# Fitting a nanobody to the helix and strand of a DRBM domain

The target, a DRBM domain-containing protein from Actinidia, poses a mixed chemical problem. At this site a helix displays a tryptophan beside polar and charged side chains, while a neighbouring strand offers backbone hydrogen bonds. A binder has to cover the nonpolar surface without stranding polar groups away from water. All structures and outcomes here are computed predictions, untested by experiment.

Target sequence: MASSKSRLYEICAAKHWHPPSFECCEDGPSHKKLYAFKVTIEVQLEGSTTILECHGAPKSKKKMAEQHATEGALWSVSAGSNYVG

Starting nanobody: QLQLQESGPGLVKPSETLSLTCTVSGGSVLIEGYYMSWIRQPPGKGLEWIGHIYHSGNTTYNPSLKNRVTISVDTSKNQFSLKLSSVTAADTAVYYCARWDIDDDYYDSRGQGTLVTVSS

Modelled complex:
């Protein structure tokens, strides 16, 4: 089974969009540091470009925070709730 | 089969409080291993996680919304709710309730979504 991140890259490639962008923010004191990701997708539709910024939940593990935001991005682009059907 | 359904007013005036309820059927609103979540998608924007509640009653909120958000649960009605205070036009969005599976790291149940418009 392809990972959530791999699936997002495949969607962007199939649509001829730029690869998704991943930005991590750290927050909180050093003994309870949390990570949160913003996943950005440039959607090209009918001659226009729309920027989807998807924000995930903070998590204690960086990979878990990335996964959470990635699932939100997949929701935004693959479920037919926005620009892809 | 777990089902989630959002309910609440579709129109809210600026500066007032947005209040939504998610009714859970086919399973408990509080169950170990899952977060019950509120999420929104503003028009033409990506999905933004608002917050979630764990089975212990602990809540976690998006820092960008932190002082305006309350998530609560009513186990007797098997519901959980969102209150977002001091709304502006920027809070116009389709609001979803959803369940996050902690072990499998994905949303395993989603509501249909409800549009809330903030307008005079």
């Amino acid at each position: 089974m392809a990972s959530s991140k791999s699936r997002l890259y495949e969607i962007c490639a199939a649509k001829h969009w730029h690869p998704p962008s991943f930005e991590c923010c750290e927050d909180g004191p050093s003994h309870k540091k949390l990570y949160a990701f913003k996943v950005t997708i440039e959607v090209q539709l009918e001659g226009s470009t729309t920027i989807l910024e998807c924000h995930g939940a903070p998590k204690s593990k960086k990979k878990m925070a990335e996964q959470h935001a990635t699932e939100g991005a997949l929701w935004s682009v693959s479920a037919g709730s926005n620009y892809v059907g | 089969q777990l089902q989630l359904q959002e309910s609440g007013p579709g129109l809210v005036k600026p500066s007032e409080t947005l209040s939504l309820t998610c009714t859970v059927s086919g399973g408990s609103v509080l169950i170990e291993g899952y977060y019950m979540s509120w999420i929104r998608q503003p028009p033409g924007k990506g999905l933004e996680w608002i917050g979630h509640i764990y089975h212990s009653g602990n809540t976690t909120y998006n820092p960008s919304l932190k002082n305006r958000v309350t998530i609560s649960v009513d186990t007797s009605k098997n519901q959980f709710s969102l209150k977002l205070s001091s709304v502006t036009a920027a809070d116009t969005a389709v609001y979803y309730c959803a369940r996050w599976d902690i072990d499998d790291d994905y949303y395993d149940s989603r509501g249909q979504g409800t549009l809330v418009t903030v307008s005079s």

Numbering runs sequentially along each chain, without an antibody scheme. Target residues are always marked as such, and all others belong to the binder. Each trial mutates the incumbent, the best design so far.

At the start, framework residues L47 and W49 form backbone hydrogen bonds with target H55 in the strand. I39, L47, Y96, A98, Y107 and R110 gather around target W75 on the helix, and CDR3 also meets target Q67, H68 and E71.

## CDR3 against the helix

Trial 1. Consider W100E+Y106G. Relative to the incumbent, predicted affinity is greatly lowered. Beforehand, W100 rests against target H68 and E71, and Y106 also touches that glutamate. The variant cannot be placed reliably on the target. Losing both rings probably removes much of the loop's packing surface, but the effects of the two mutations cannot be separated.

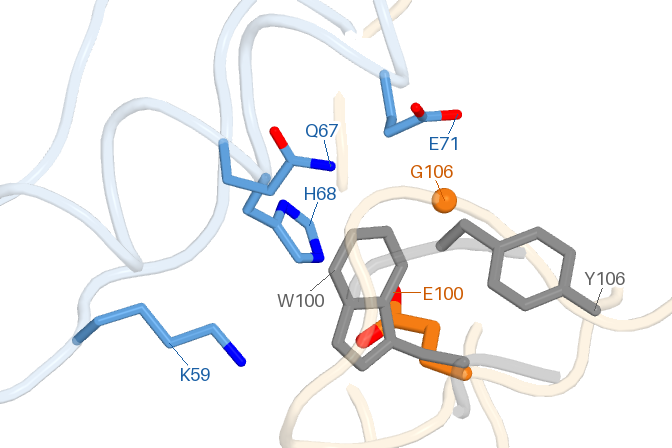
W100E+Y106G laid onto the earlier pose near target K59, Q67, H68 and E71, with old side chains gray, new ones orange and target residues blue. These views use one predicted model apiece and draw its polar contacts as dashes; the text follows the consensus of the predictions, so the two can differ.

Trial 2. Note that W100K is expected to weaken the complex severely. A flexible, positively charged chain replaces the indole lying on target H68 and E71, and again no dependable pose emerges. Lysine might seem a natural partner for the glutamate, but charge apparently cannot stand in for a broad ring.

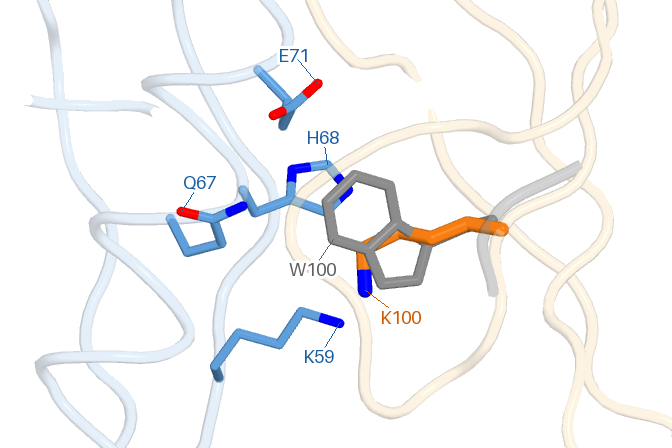
W100K laid onto the earlier pose, with target K59, Q67, H68 and E71.

Trial 3. Modelled binding strength for the A98G+D105G variant seems lower than for the incumbent. Without its methyl group, position 98 loses its hold on target W75. G105 keeps the backbone hydrogen bond to target Q67 but no longer packs against it, and D104 gains a backbone hydrogen bond to the same residue. Lost packing or a floppier loop could explain the decline, and either glycine may contribute.

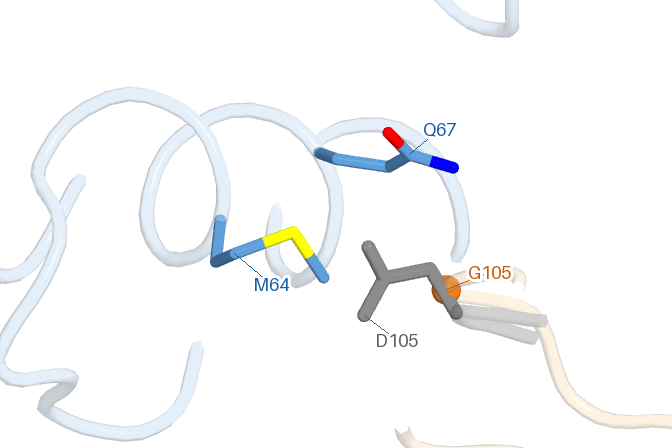
D105G, with target M64 and Q67.

Trial 4. As far as predicted binding goes, D105L+Y106F is detrimental. L105 lies against target M64 and Q67, and its backbone hydrogen bond moves from target Q67 to target H68. Where tyrosine met only target E71, F106 also reaches target H68, G72 and W75. However, the binder shifts, separating I39 from target W75, L47 from target G72 and W49 from target H68. The new loop contacts seem not to repay these framework losses.

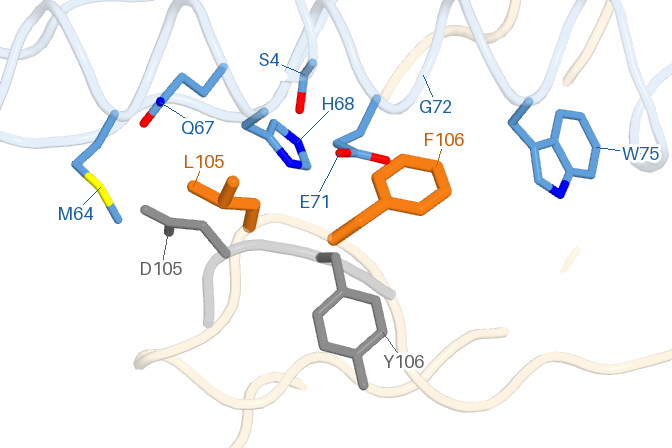
D105L+Y106F, with target M64, Q67, H68, E71, G72 and W75.

## CDR1, CDR2 and the rim of the site

Trial 5. In comparison to the incumbent, the binder carrying Y35N shows a gain in predicted affinity. Y35 in CDR1 only grazes target K59, and the smaller asparagine has no lasting contact, so the contacts do not explain the gain. Y35N is carried forward.

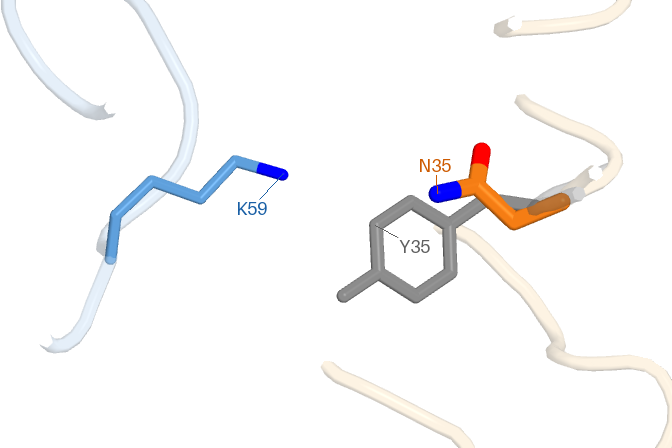
Y35N, with target K59.

Trial 6. Consider H52G+Y106H. Relative to the incumbent, computed affinity is raised. H52 in CDR2 brushes target A57 and K59, whereas glycine has no steady partner. In CDR3, H106 lies against target E71 as tyrosine did. A smaller polar ring may suit the glutamate, or trimming position 52 may ease the fit, but neither mutation is tested alone. Both join Y35N in the incumbent.

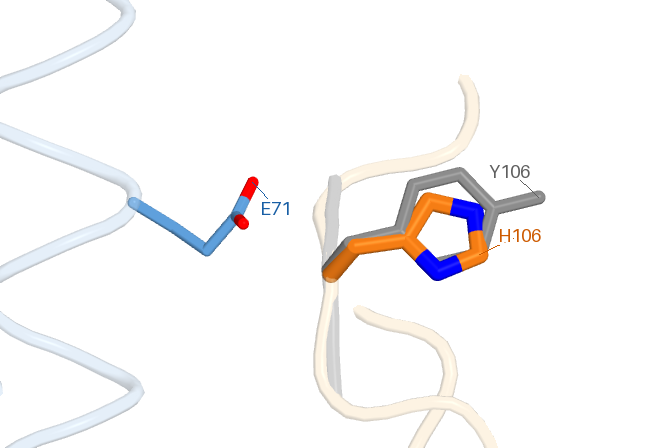
Y106H, with target E71.

## CDR3 along the helical face

Trial 7. D105K is expected to weaken the complex greatly. Lysine packs against target M64 and Q67, but the backbone hydrogen bond that aspartate made to target Q67 is gone. The charge reversal may also be unwelcome near the target's lysine-rich stretch beginning at K59.

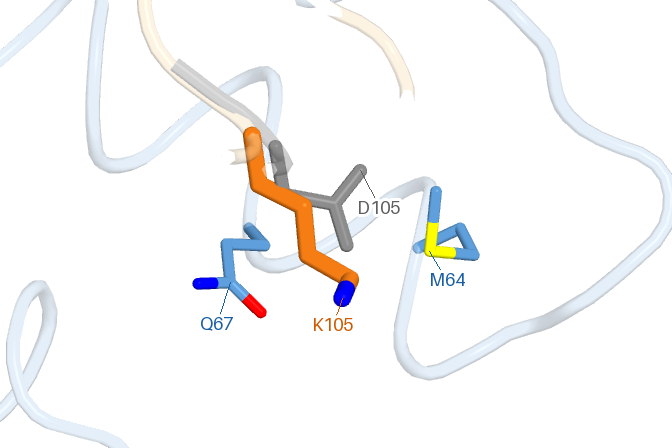
D105K, with target M64 and Q67.

Trial 8. Predicted binding strength for the Y107H variant seems far lower than for the incumbent. Y107 leans on target W75, whereas histidine turns to target E71, with packing and a backbone hydrogen bond. The binder moves, and I39 and A98 also lose target W75. Although W100 gains target P58 and Q41 gains target Y83, this looks like a poor exchange for the cluster around the target's tryptophan.

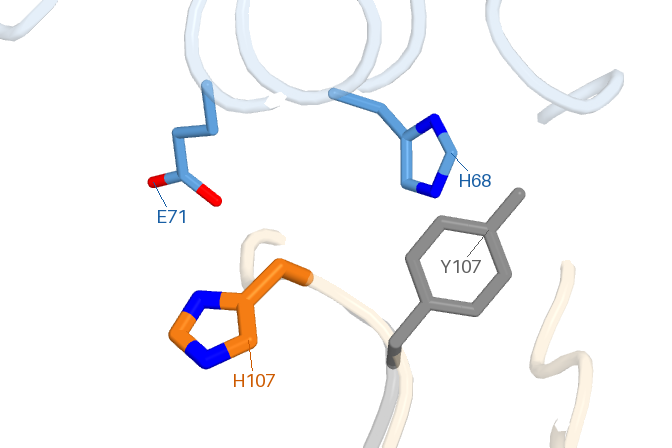
Y107H, with the old binder laid onto the new pose beside target H68 and E71.

Trial 9. For binding the target, W100H is predicted to be strongly detrimental. The packing on target H68 and E71 gives way to an uncertain placement of the whole binder. Histidine is aromatic, so aromaticity alone appears insufficient, and the indole's size and nonpolar area probably matter.

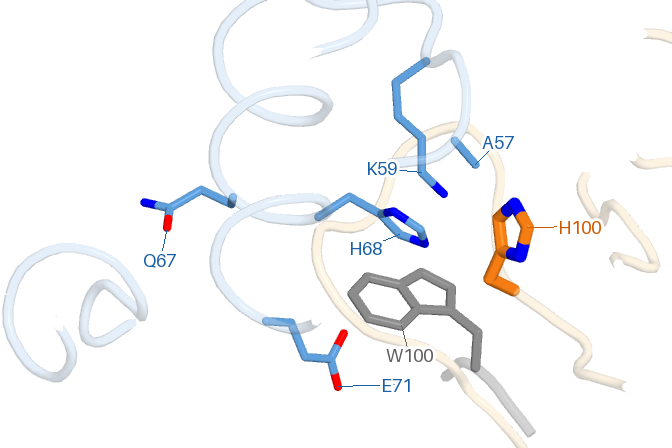
W100H, with target A57, K59, Q67, H68 and E71.

## CDR2 by the target loop, CDR3 by the helix

Trial 10. Compared with the incumbent, the binder carrying Y54S+Y61W shows a loss of modelled affinity. Serine gives up the faint contact of Y54 with target K59, while W61 only skims target P58, as tyrosine did. The larger ring gains no evident packing, though the loss cannot be assigned to either mutation.

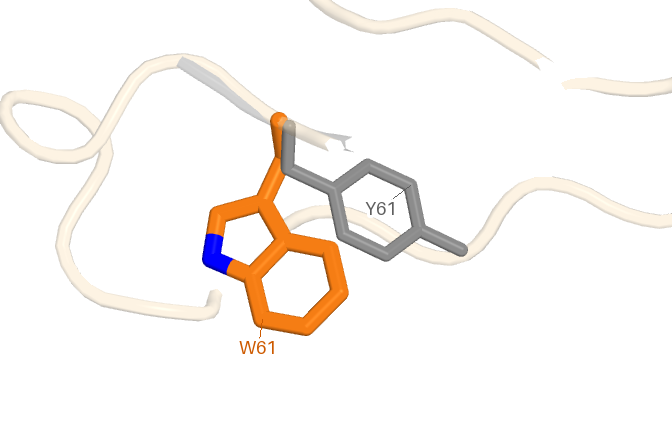
Y61W, with no target residue near enough to be drawn.

Trial 11. Consider Y54L. Predicted affinity is lowered relative to the incumbent. Like serine, leucine loses the glancing contact with target K59, and here the change stands alone. Tyrosine may help by lying beside the lysine or by shaping CDR2, but so light a contact is a thin explanation.

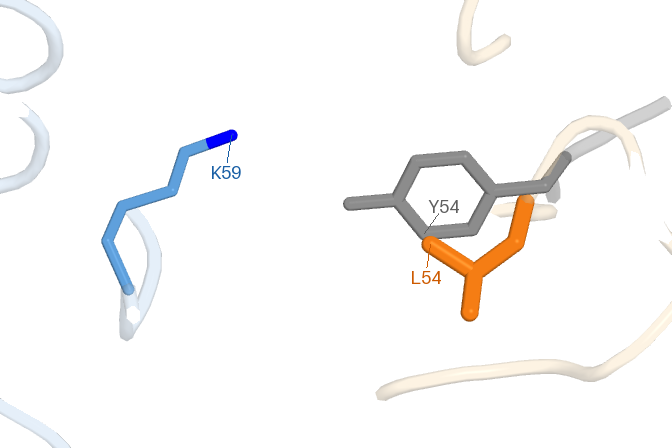
Y54L, with target K59.

Trial 12. Note that Y54F+W100D is expected to weaken the complex sharply. F54 moves from the edge of target K59 to target L34, and position 100 trades packing on target H68 and E71 for a salt bridge with target K59. In the shifted pose, I39, L47 and W49 lose target W75, G72 and H68, respectively. A new salt bridge can thus accompany a much poorer predicted fit.

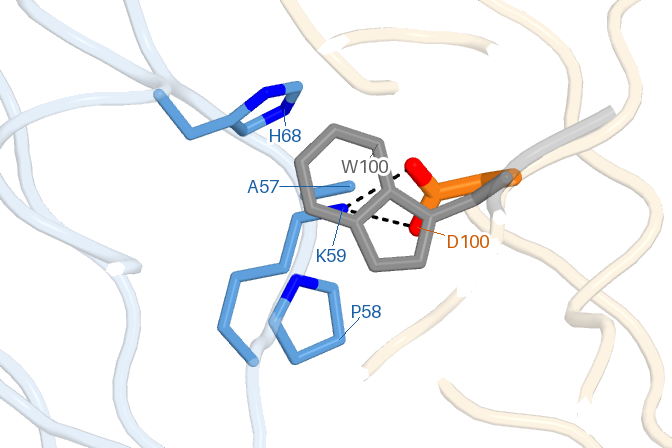
W100D, with the old binder laid onto the new pose beside target A57, P58, K59 and H68.

Trial 13. Computed binding strength for Y61D+Y107I seems far below the incumbent's. Previously Y61 skims target P58 and Y107 packs against target W75, but the variant has no trustworthy pose. Branched isoleucine may be a poor substitute for a flat ring, in keeping with the sensitivity seen in trial 8, although the new charge at position 61 could also contribute.

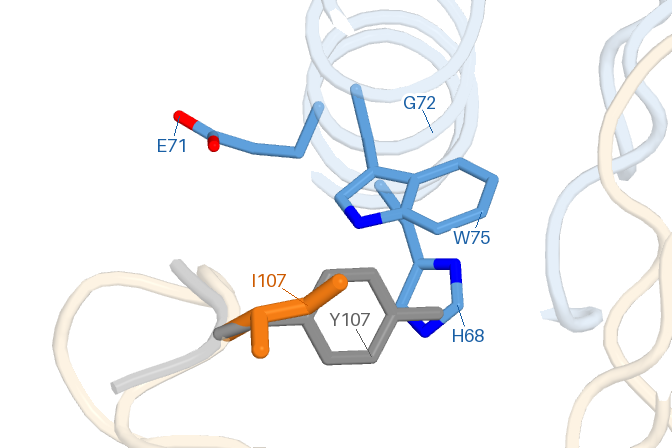
Y107I, with target H68, E71, G72 and W75.

## CDR3 and the polar part of the helix

Trial 14. As far as modelled binding goes, D105T is highly detrimental. Threonine touches target M64 and Q67, and its backbone hydrogen bond goes to target H68 instead of target Q67. The binder shifts, gaining CDR3 hydrogen bonds to target K59 and S60, while I39 and A98 leave target W75. Since a neutral residue also fares badly, charge reversal cannot be the whole story at this position. Aspartate may help set the loop's shape.

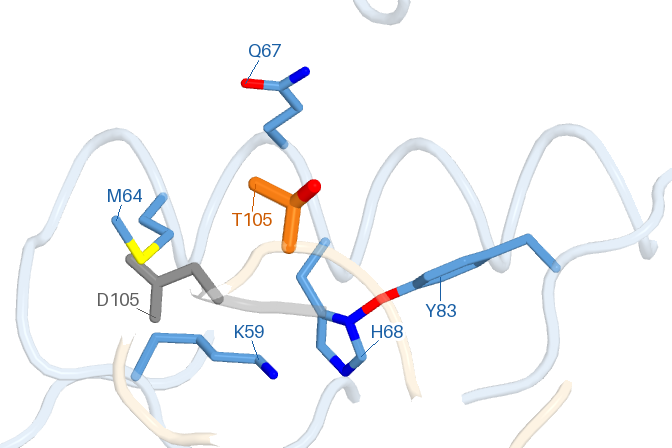
D105T, with the old binder laid onto the new pose beside target K59, M64, Q67, H68 and Y83.

Trial 15. Against the incumbent, the binder carrying W100Q+D105Y shows a large loss of predicted affinity. Q100 replaces the indole's packing with a hydrogen bond to target H68. Y105 spreads over target M64, Q67, H68 and E71, and its backbone hydrogen bond switches to target H68. As the pose changes, W49 loses target H68, A98 loses target W75 and H106 loses target E71. The switch echoes leucine and threonine at position 105, but either mutation could be responsible for the loss.

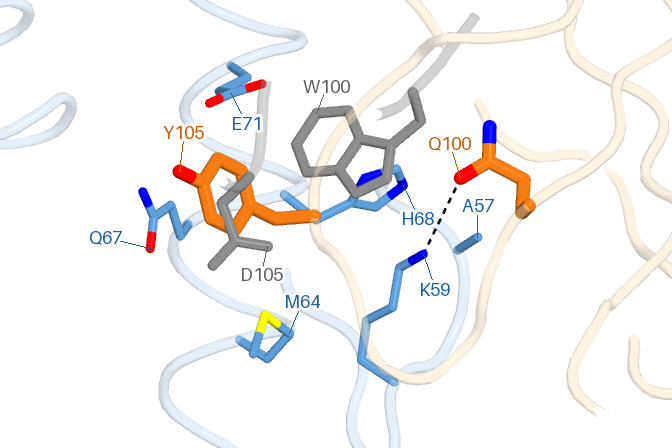
W100Q+D105Y, with target A57, K59, M64, Q67, H68 and E71.

Trial 16. Consider W100E. Relative to the incumbent, predicted affinity is lowered. Glutamate touches target H68 and hydrogen-bonds to it, but lacks tryptophan's contact with target E71, which H106 also loses. D105 exchanges its backbone hydrogen bond to target Q67 for a salt bridge with target K59, while D103 and D104 gain backbone hydrogen bonds to target Q67. These polar contacts may cushion the loss. The steeper fall in trial 1 cannot be attributed simply to Y106G, because the incumbent differs too.

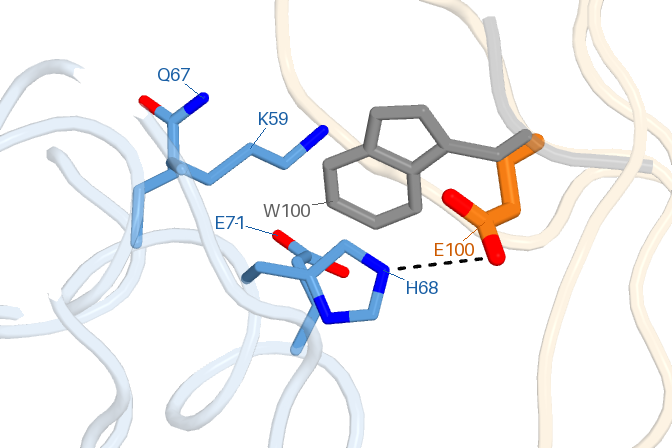
W100E, with target K59, Q67, H68 and E71.

## The whole interface

The best design carries Y35N+H52G+Y106H. It is predicted to bind far better than the starting nanobody, and its interface is modelled with confidence.

Final sequence: QLQLQESGPGLVKPSETLSLTCTVSGGSVLIEGYNMSWIRQPPGKGLEWIGGIYHSGNTTYNPSLKNRVTISVDTSKNQFSLKLSSVTAADTAVYYCARWDIDDDHYDSRGQGTLVTVSS

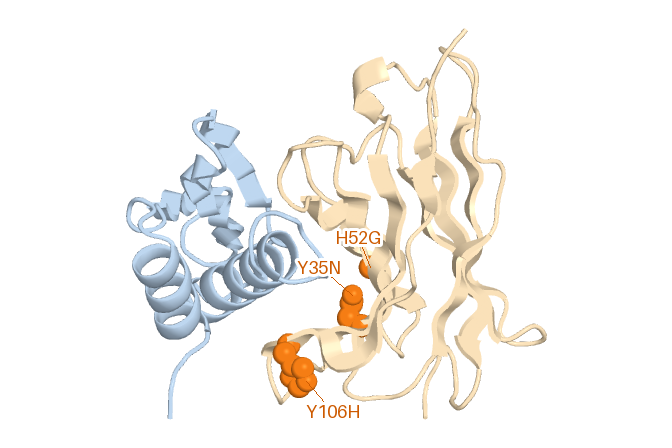
The final complex, with the target pale blue, the binder pale orange and side chains that differ from the start as orange spheres.

The predictions favor a binder that pairs the backbone of L47 and W49 with target H55 and surrounds target W75 with I39, L47, Y96, A98, Y107 and R110. The framework positions are never mutated, so their role is inferred from contacts alone.

In CDR3, the favored side chains are a broad tryptophan at 100 against target H68 and E71, aspartate at 105 beside target Q67, and tyrosine at 107 against target W75. Alanine at 98 and histidine at 106 also fit, though that evidence comes from paired mutations. At the rim, the predictions favor keeping Y54 and using the smaller N35, along with G52 in combination with H106.

They argue against smaller or charged replacements for W100, against replacing D105 or Y107, and against extra loop contacts that come at the price of moving the framework off the target's helix.